Tuning a nanobody against a PaaI family thioesterase

The target, a PaaI family thioesterase from Alkalicoccobacillus: MAEKAERTFWGYVGCEVVDVSNQSVEVKLKVEPHHLNLAGILHGGVHATLLDSAMGLHAMIMYPEAKIVTTNLNIHYVAPVEEDVIVRTQIVHQTQTVITTEGKLMNSKNELCALATASFRKA

The starting nanobody: QVQLQESGGGLVQAGGSLRLSCAASGNTRLIVSNGWYRQAPGKERELVASIAINGKTNYADSVKGRFTISRDNAKNTVYLQMNSLKPEDTAVYYCAARALPRRLSSPIGAGEYFYWGQGTQVTVSS

Co-folded model of the target and the binder:
Amino acid sequence: MAEKAERTFWGYVGCEVVDVSNQSVEVKLKVEPHHLNLAGILHGGVHATLLDSAMGLHAMIMYPEAKIVTTNLNIHYVAPVEEDVIVRTQIVHQTQTVITTEGKLMNSKNELCALATASFRKA
Amino acid sequence: QVQLQESGGGLVQAGGSLRLSCAASGNTRLIVSNGWYRQAPGKERELVASIAINGKTNYADSVKGRFTISRDNAKNTVYLQMNSLKPEDTAVYYCAARALPRRLSSPIGAGEYFYWGQGTQVTVSS
């Protein structure tokens, strides 16, 4: 059930899954005022939540029997954004124990606002 | 919402073949795995074959080498090719789909939805 899950950070941020496939995961966020920093643009922590969650989900659906743990997340914030966003992911490389992913966060005009890589360990 | 519709069942002689189809409609973009189950009279429903989004397949030991599950993503359709059929394969066959909820707020496995088709009868005569 989703009761305990609604109390997680994902639930409070409001991330929504749009599409899943072996090639990509799409996650979106409707940006609300509480997602913004003092400058009125999307908070860097919200970027991180969306990107980590989408890339981690991609790894999890590709290896459903494995326990997936984030070991590294690197984010390049390339343009400010204050409107709704979408993240698209891909698997870049994988070994028996490590999955390396890429995530792109775009605005409503499909312009890149953040680029991330992440590593996940199959436990 | 995902709706599943099976087709292709029927009566066949032992040693024969059938191909079952399962067409999915509705919110299919969130499906992460598909499967075929069967239930013979007086028995529990059992997994026959599954196919995950990563392409990995699993089969019950009783059907390995005889049955093949496959998926056509363009048609949102999953198939079960059943060869070398035996009378003990007689059952109602159900397709199933596992899908993510739109809002993910927990680890993988929590909040997933499981959808069933109506079932199609397969009868293998000796």

The target site combines a strand running from Glu16 to Ser21 with helical patches around Trp10 and from Leu57 to Met62. All three nanobody CDR loops touch the site. Numbering is sequential along each chain, with no antibody scheme.

Structures and binding effects here are all computed, and none has been tested experimentally. Every mutation is in the nanobody, and each mutant is compared with the baseline, the best design so far.

Problem: What is the verdict on Leu30→Trp/Asn54→Asp?

Solution: Predicted to be detrimental. In the baseline, CDR1's Leu30 packs against target Val17, and CDR2's Asn54 hydrogen-bonds to the backbone of target Met62. The mutant has no reliable pose. Tryptophan may be too bulky, or aspartate may fail because it cannot donate that bond.

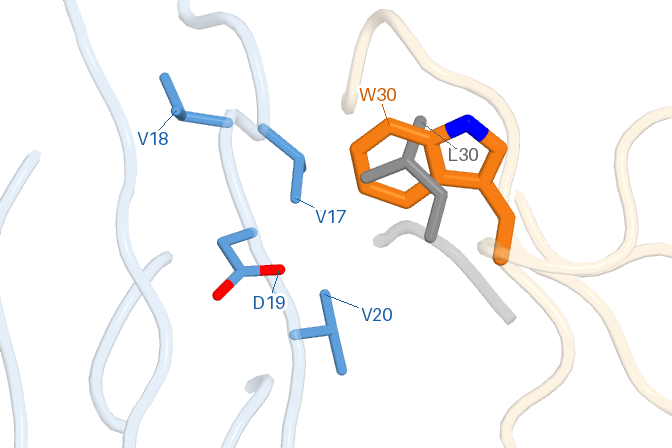
Leu30→Trp beside target Val17 to Val20, with the old side chain gray, the new one orange and the target blue. These views use one predicted model apiece and draw its polar contacts as dashes; the text goes by what most predictions agree on, which may be fewer bonds.

Problem: Would Val32→Ile/Ser105→Thr give a better binder?

Solution: Yes, a better predicted binder, and the new baseline. CDR1 position 32 only grazes target Val20 and Ile61 either way, while CDR3 position 105 moves from target Ala5 to Glu6. Each mutation adds a carbon and may improve the fit, but neither is tested alone.

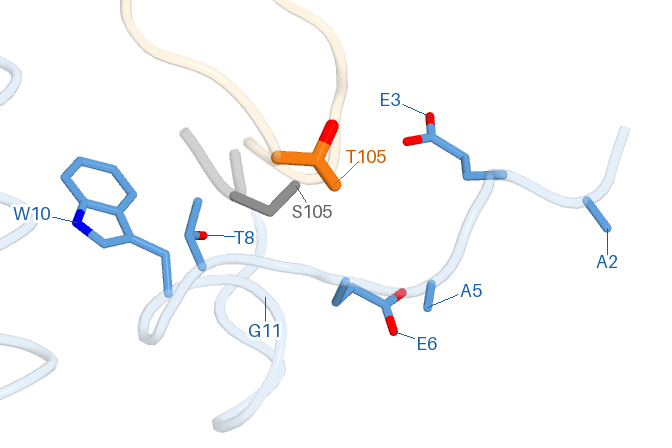
Ser105→Thr near target Ala5, Glu6 and Thr8.

Problem: How is binding affected by Ala52→Leu?

Solution: Positively, by prediction, so it is kept. In CDR2, alanine makes no lasting target contact, whereas leucine just reaches target Pro64. The nanobody's Leu104 also gains a backbone hydrogen bond to target Thr8, suggesting a partly indirect benefit.

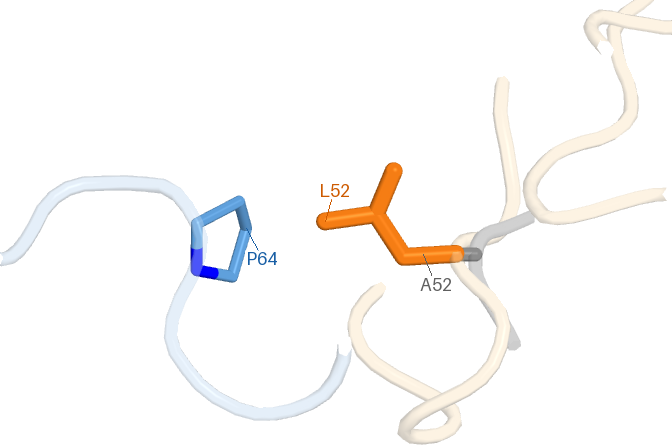
Ala52→Leu beside target Pro64.

Problem: What is the verdict on Arg103→His/Leu104→Met?

Solution: Strongly detrimental in the model. In CDR3, histidine trades arginine's salt bridges with target Glu6 and Glu16 for a hydrogen bond to the target's Cys15 backbone. Methionine keeps leucine's packing on target Trp10, Val17 and Leu57 but loses the backbone bonds to Thr8 and Trp10. Either loss could matter.

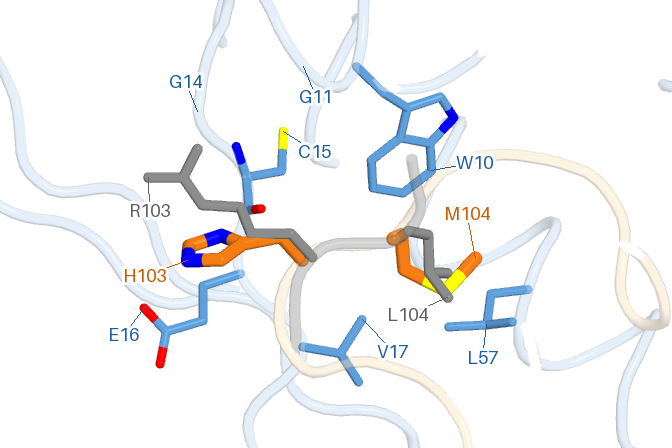
Arg103→His/Leu104→Met among target Trp10, Cys15, Glu16, Val17 and Leu57.

Problem: Would Ser106→Asp give a better binder?

Solution: No, a worse predicted binder. Serine brushes target Arg7 and Thr8, and aspartate brushes Ala5 and Trp10 instead. The nanobody's Arg103 loses its salt bridge to target Glu6, perhaps because the added negative charge disturbs this glutamate-bearing stretch.

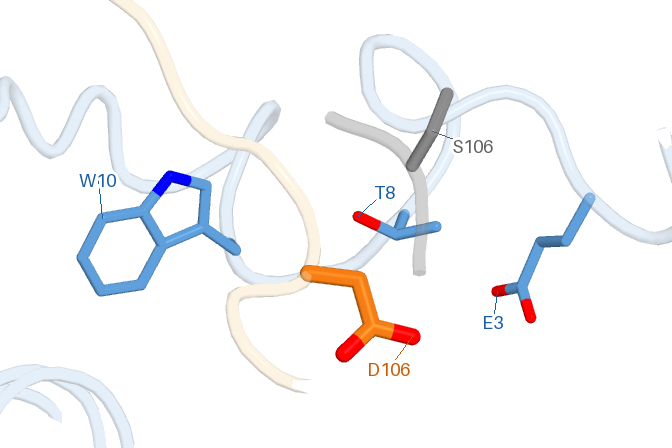
Ser106→Asp near target Glu3, Thr8 and Trp10, with the old binder overlaid on the new pose.

Problem: How is binding affected by Leu30→Phe/Asn54→Tyr/Arg103→Ser/Leu104→Ile?

Solution: Very negatively, the model predicts, and no dependable pose emerges. The old residues pack on target Val17, hydrogen-bond to Met62, pair with Glu6 and Glu16, and cover Trp10. With all of them replaced together, none can be singled out.

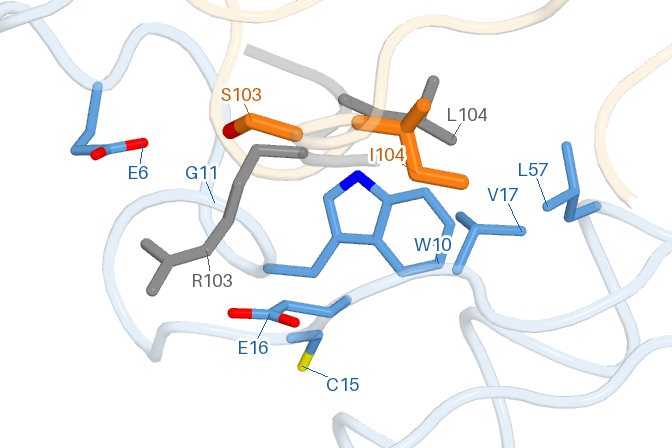
Arg103→Ser/Leu104→Ile overlaid on the baseline pose, near target Glu6, Trp10, Glu16 and Val17.

Problem: What is the verdict on Leu52→Ala/Thr105→Ser?

Solution: Predicted to be detrimental. These reversions remove the touch on target Pro64 and swap threonine's backbone bond with target Arg7 for packing on Ala5. The nanobody's Arg103 and Leu104 also lose their links to target Glu6 and Thr8, respectively, consistent with the earlier gain from Leu52.

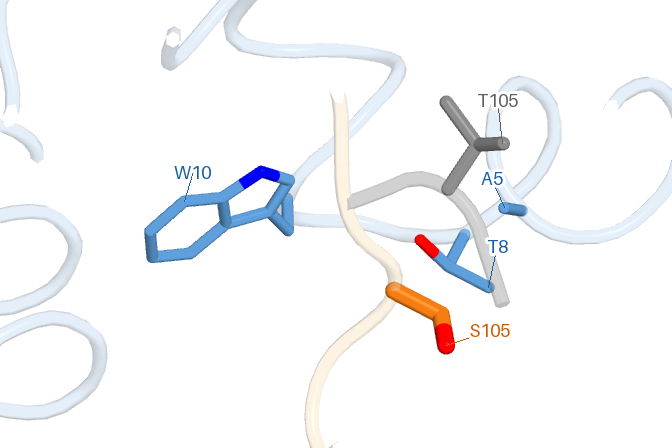
Thr105→Ser near target Ala5, Thr8 and Trp10, with the old binder overlaid on the new pose.

Problem: Would Ile32→Asp/Arg102→Asp give a better binder?

Solution: No, a much worse predicted binder, with no trustworthy pose. Ile32 lies near the target's hydrophobic Val20 and Ile61, while CDR3's Arg102 packs on target Glu16 and pairs backbones with Val17. Both settings plausibly disfavor a negative charge.

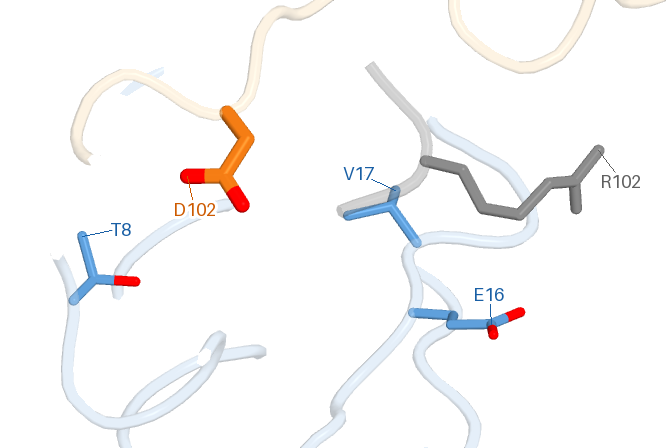
Arg102→Asp overlaid on the baseline pose, near target Thr8, Glu16 and Val17.

Problem: How is binding affected by Arg98→Lys/Arg102→Thr?

Solution: Hardly at all, by prediction, so the baseline stands. CDR3 position 98 stays off the target. Thr102 gives up packing on target Glu16 but keeps the backbone bond to Val17, suggesting that this bond matters more than arginine's side chain.

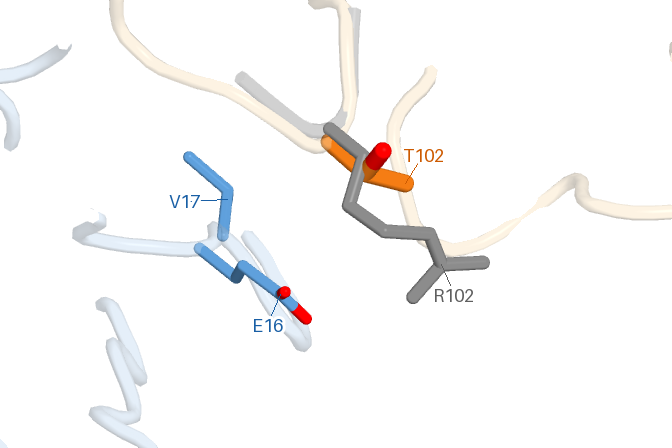
Arg102→Thr beside target Glu16 and Val17.

Problem: What is the verdict on Thr57→Leu/Ser106→Gly/Ala110→Pro/Phe114→Gln?

Solution: Predicted to be beneficial, and all four are carried forward. None of the new residues, in CDR2 and CDR3, holds a target contact, and Ser106's light touch disappears. The nanobody's Leu30 gains packing on target Asp19, while its Arg103 stops packing on target Glu16. Contacts don't explain the gain, though loop shape might.

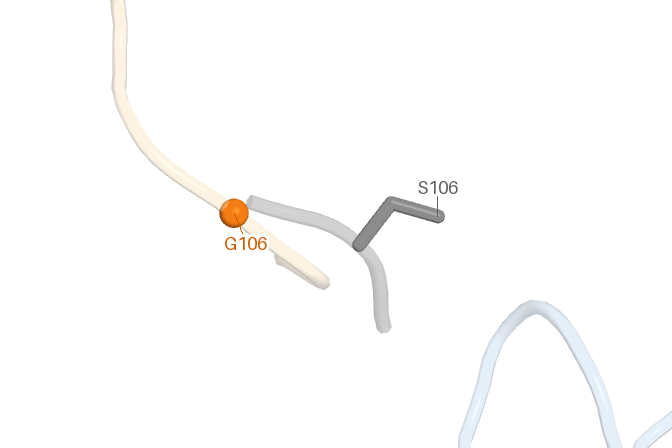
Ser106→Gly with the old binder overlaid on the new pose and no target residue close enough to draw.

Problem: Would Arg29→Val/Leu104→Val give a better binder?

Solution: No, a far worse predicted binder. CDR1's Arg29 packs on target Asp19 and pairs backbones with Val20, and valine does neither. Val104 only skims target Val17 and Leu57 and leaves Trp10. The pose shifts, pulling the nanobody's Leu30 off the target strand, probably because anchors at both ends weaken.

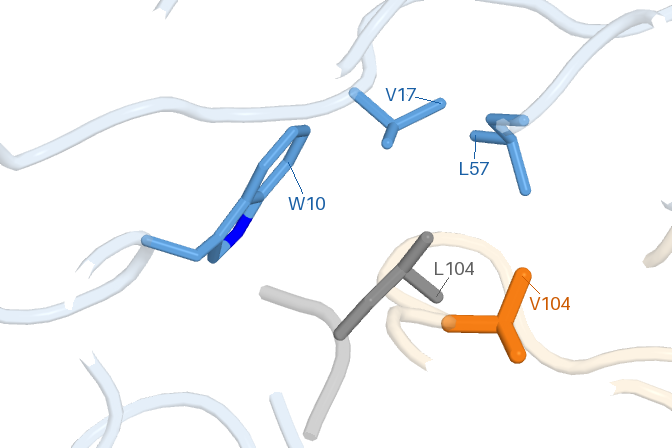
Leu104→Val near target Trp10, Val17 and Leu57.

Problem: How is binding affected by Ile108→Leu?

Solution: It isn't, really, in the model, and the baseline stays. Both isomers at this CDR3 position pack on target Leu57 and Met60, so the patch seems indifferent to their branching. New packing of the nanobody's Thr105 on target Lys4 brings no evident gain.

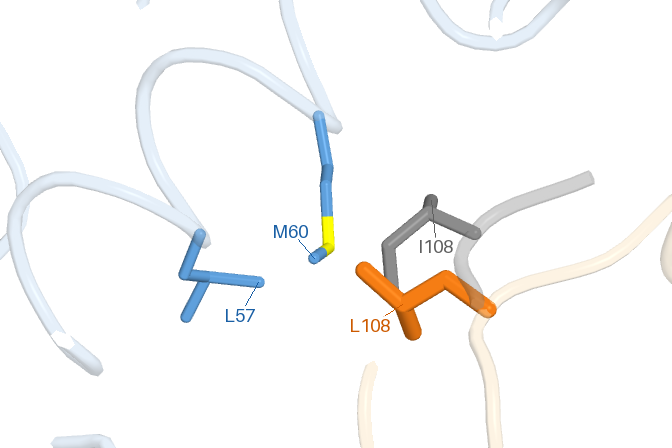
Ile108→Leu against target Leu57 and Met60.

Problem: What is the verdict on Ile31→Val/Leu104→Pro?

Solution: Predicted to be beneficial, making this the new baseline. CDR1 position 31 grazes target Val20 either way. Proline gives up target Leu57 but still packs on Trp10 and Val17 and adds a backbone bond to Trp10. The nanobody's Arg103 packs on target Glu16 again. Proline's ring may steady the loop, though Val31 could contribute.

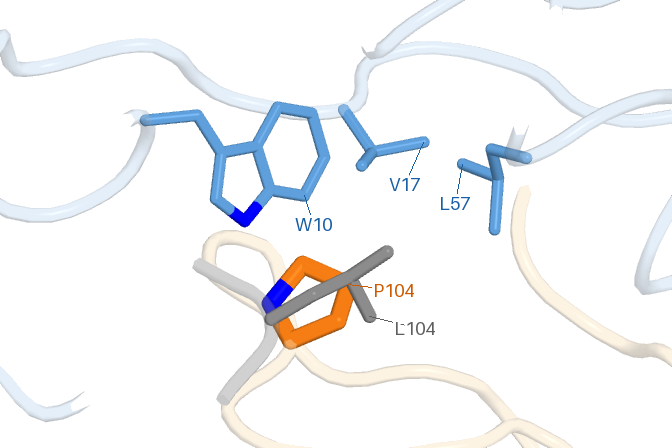
Leu104→Pro near target Trp10, Val17 and Leu57.

Problem: Would Leu30→Gln/Arg102→Met give a better binder?

Solution: No, a much worse predicted binder, whose placement is uncertain. Leu30 covers target Val17, Val18 and Asp19, and Arg102 pairs backbones with Val17. Since position 102 tolerated threonine earlier, the polar glutamine at 30 is the likelier cause.

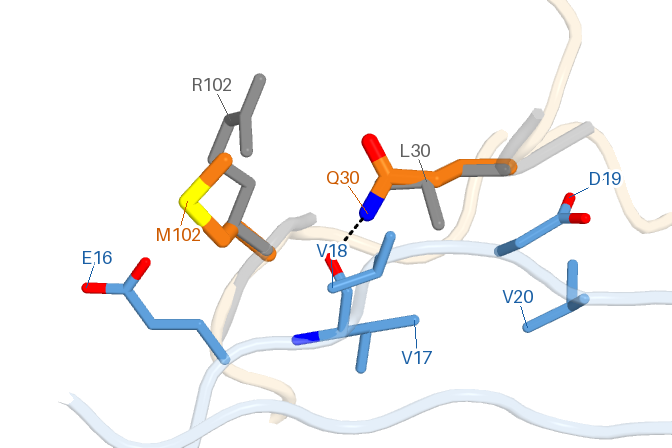
Leu30→Gln/Arg102→Met along target Glu16 to Val20.

Problem: How is binding affected by Val31→Ile/Pro104→Leu/Tyr113→Thr/Gln114→Ile?

Solution: Very negatively, by prediction. Position 31 still grazes target Val20, and Leu104 regains target Leu57 but loses the backbone bond to Trp10. This fits a preference for proline, although CDR3 positions 113 and 114, which stay clear of the target, could act indirectly.

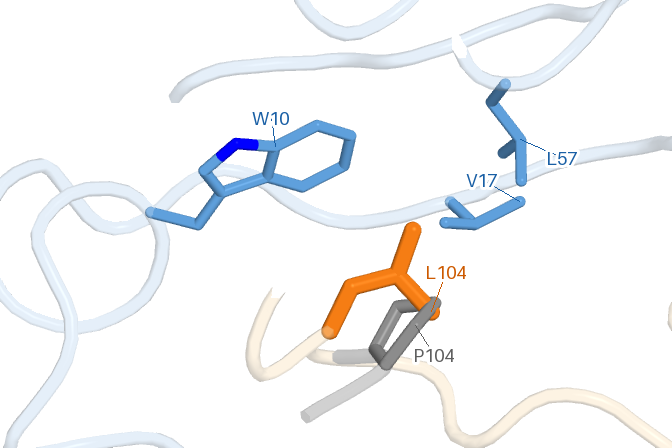
Pro104→Leu near target Trp10, Val17 and Leu57.

Problem: What is the verdict on Arg102→Lys/Pro104→Gly?

Solution: Predicted to be strongly detrimental. Lysine preserves the backbone bond to target Val17, but glycine only brushes target Ala5 and Trp10, and the nanobody's Ile108 slips from target Leu57 toward Pro64. Losing proline's packing and rigidity is the likelier explanation.

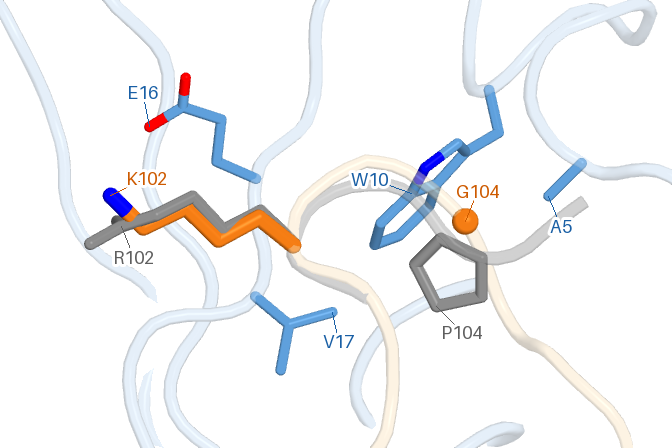
Arg102→Lys/Pro104→Gly near target Ala5, Trp10, Glu16 and Val17.

Problem: Would Pro101→Val give a better binder?

Solution: No, a worse predicted binder. Either residue makes only glancing contact with target Val17, so contacts don't account for it. Proline may help hold CDR3 in shape.

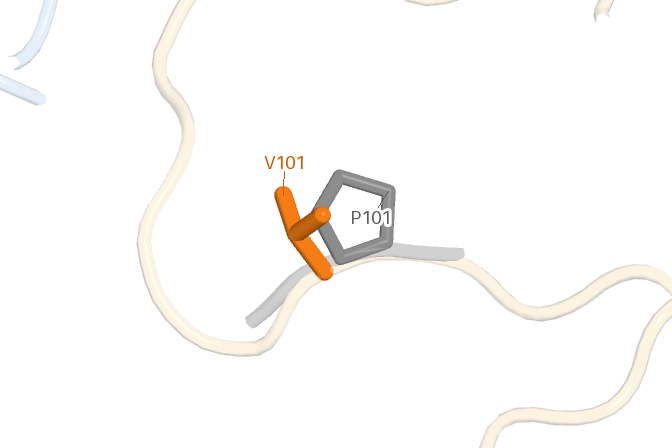
Pro101→Val, with no target residue close enough to draw.

Problem: How is binding affected by Ile108→Pro?

Solution: Very little, the model predicts, so isoleucine stays. Proline covers the same target Leu57, Met60 and Ile61, again suggesting a tolerant hydrophobic patch. A new salt bridge from the nanobody's Arg102 to target Glu16 yields no clear advantage.

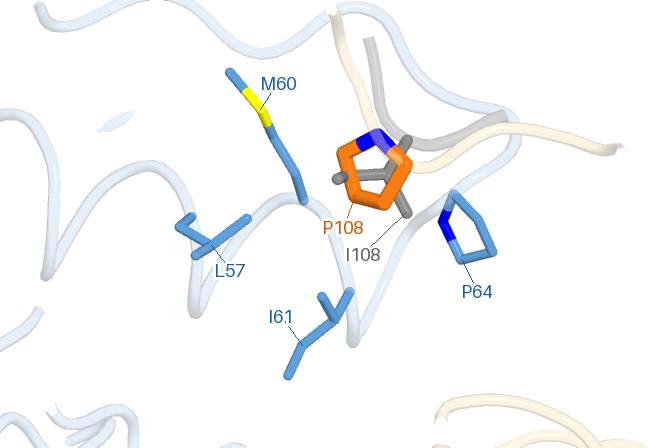
Ile108→Pro near target Leu57, Met60, Ile61 and Pro64.

The best design is the baseline set by Ile31→Val/Leu104→Pro. It also carries Val32→Ile/Ala52→Leu/Thr57→Leu/Ser105→Thr/Ser106→Gly/Ala110→Pro/Phe114→Gln, and is predicted to bind far better than the start, with a confidently modeled interface.

Its sequence: QVQLQESGGGLVQAGGSLRLSCAASGNTRLVISNGWYRQAPGKERELVASILINGKLNYADSVKGRFTISRDNAKNTVYLQMNSLKPEDTAVYYCAARALPRRPTGPIGPGEYQYWGQGTQVTVSS

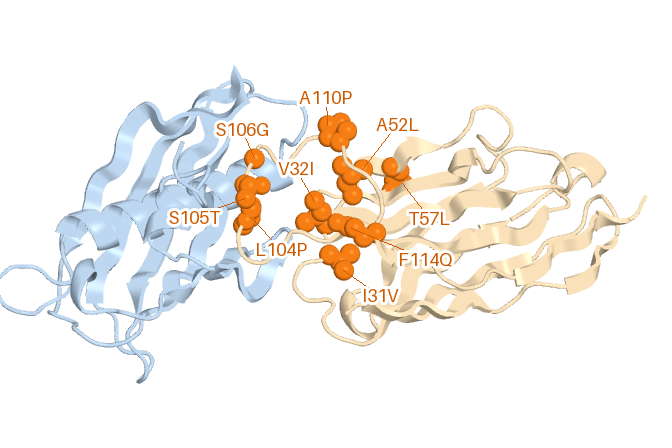
The final complex, with the target pale blue, the nanobody pale orange and side chains that differ from the start as orange spheres.

The predictions favor a nanobody that grips the target strand through backbone bonds, from its Arg29 to target Val20 and from its position 102 to target Val17. Alongside, Arg29 and Arg103 form salt bridges with target Asp19 and Glu16, and Leu30 lies across the strand. In CDR2, Ile53 packs on target Val20, Ser21 and Ile61, Asn54 bonds to the target's Met62 backbone, and leucine beats alanine at 52.

In CDR3, the models favor proline at 101 and at 104, the latter against target Trp10 and Val17. Leu100 and a nonpolar residue at 108 (isoleucine, leucine or proline) cover the target helix around Leu57.

They disfavor aspartate at nanobody position 106. Mutants with aspartate at 32 and 102, valine or glycine at 104, or replacements for Arg29, Leu30, Asn54 or Arg103 also fare worse, though those mutations always come in combination, so their individual costs remain uncertain.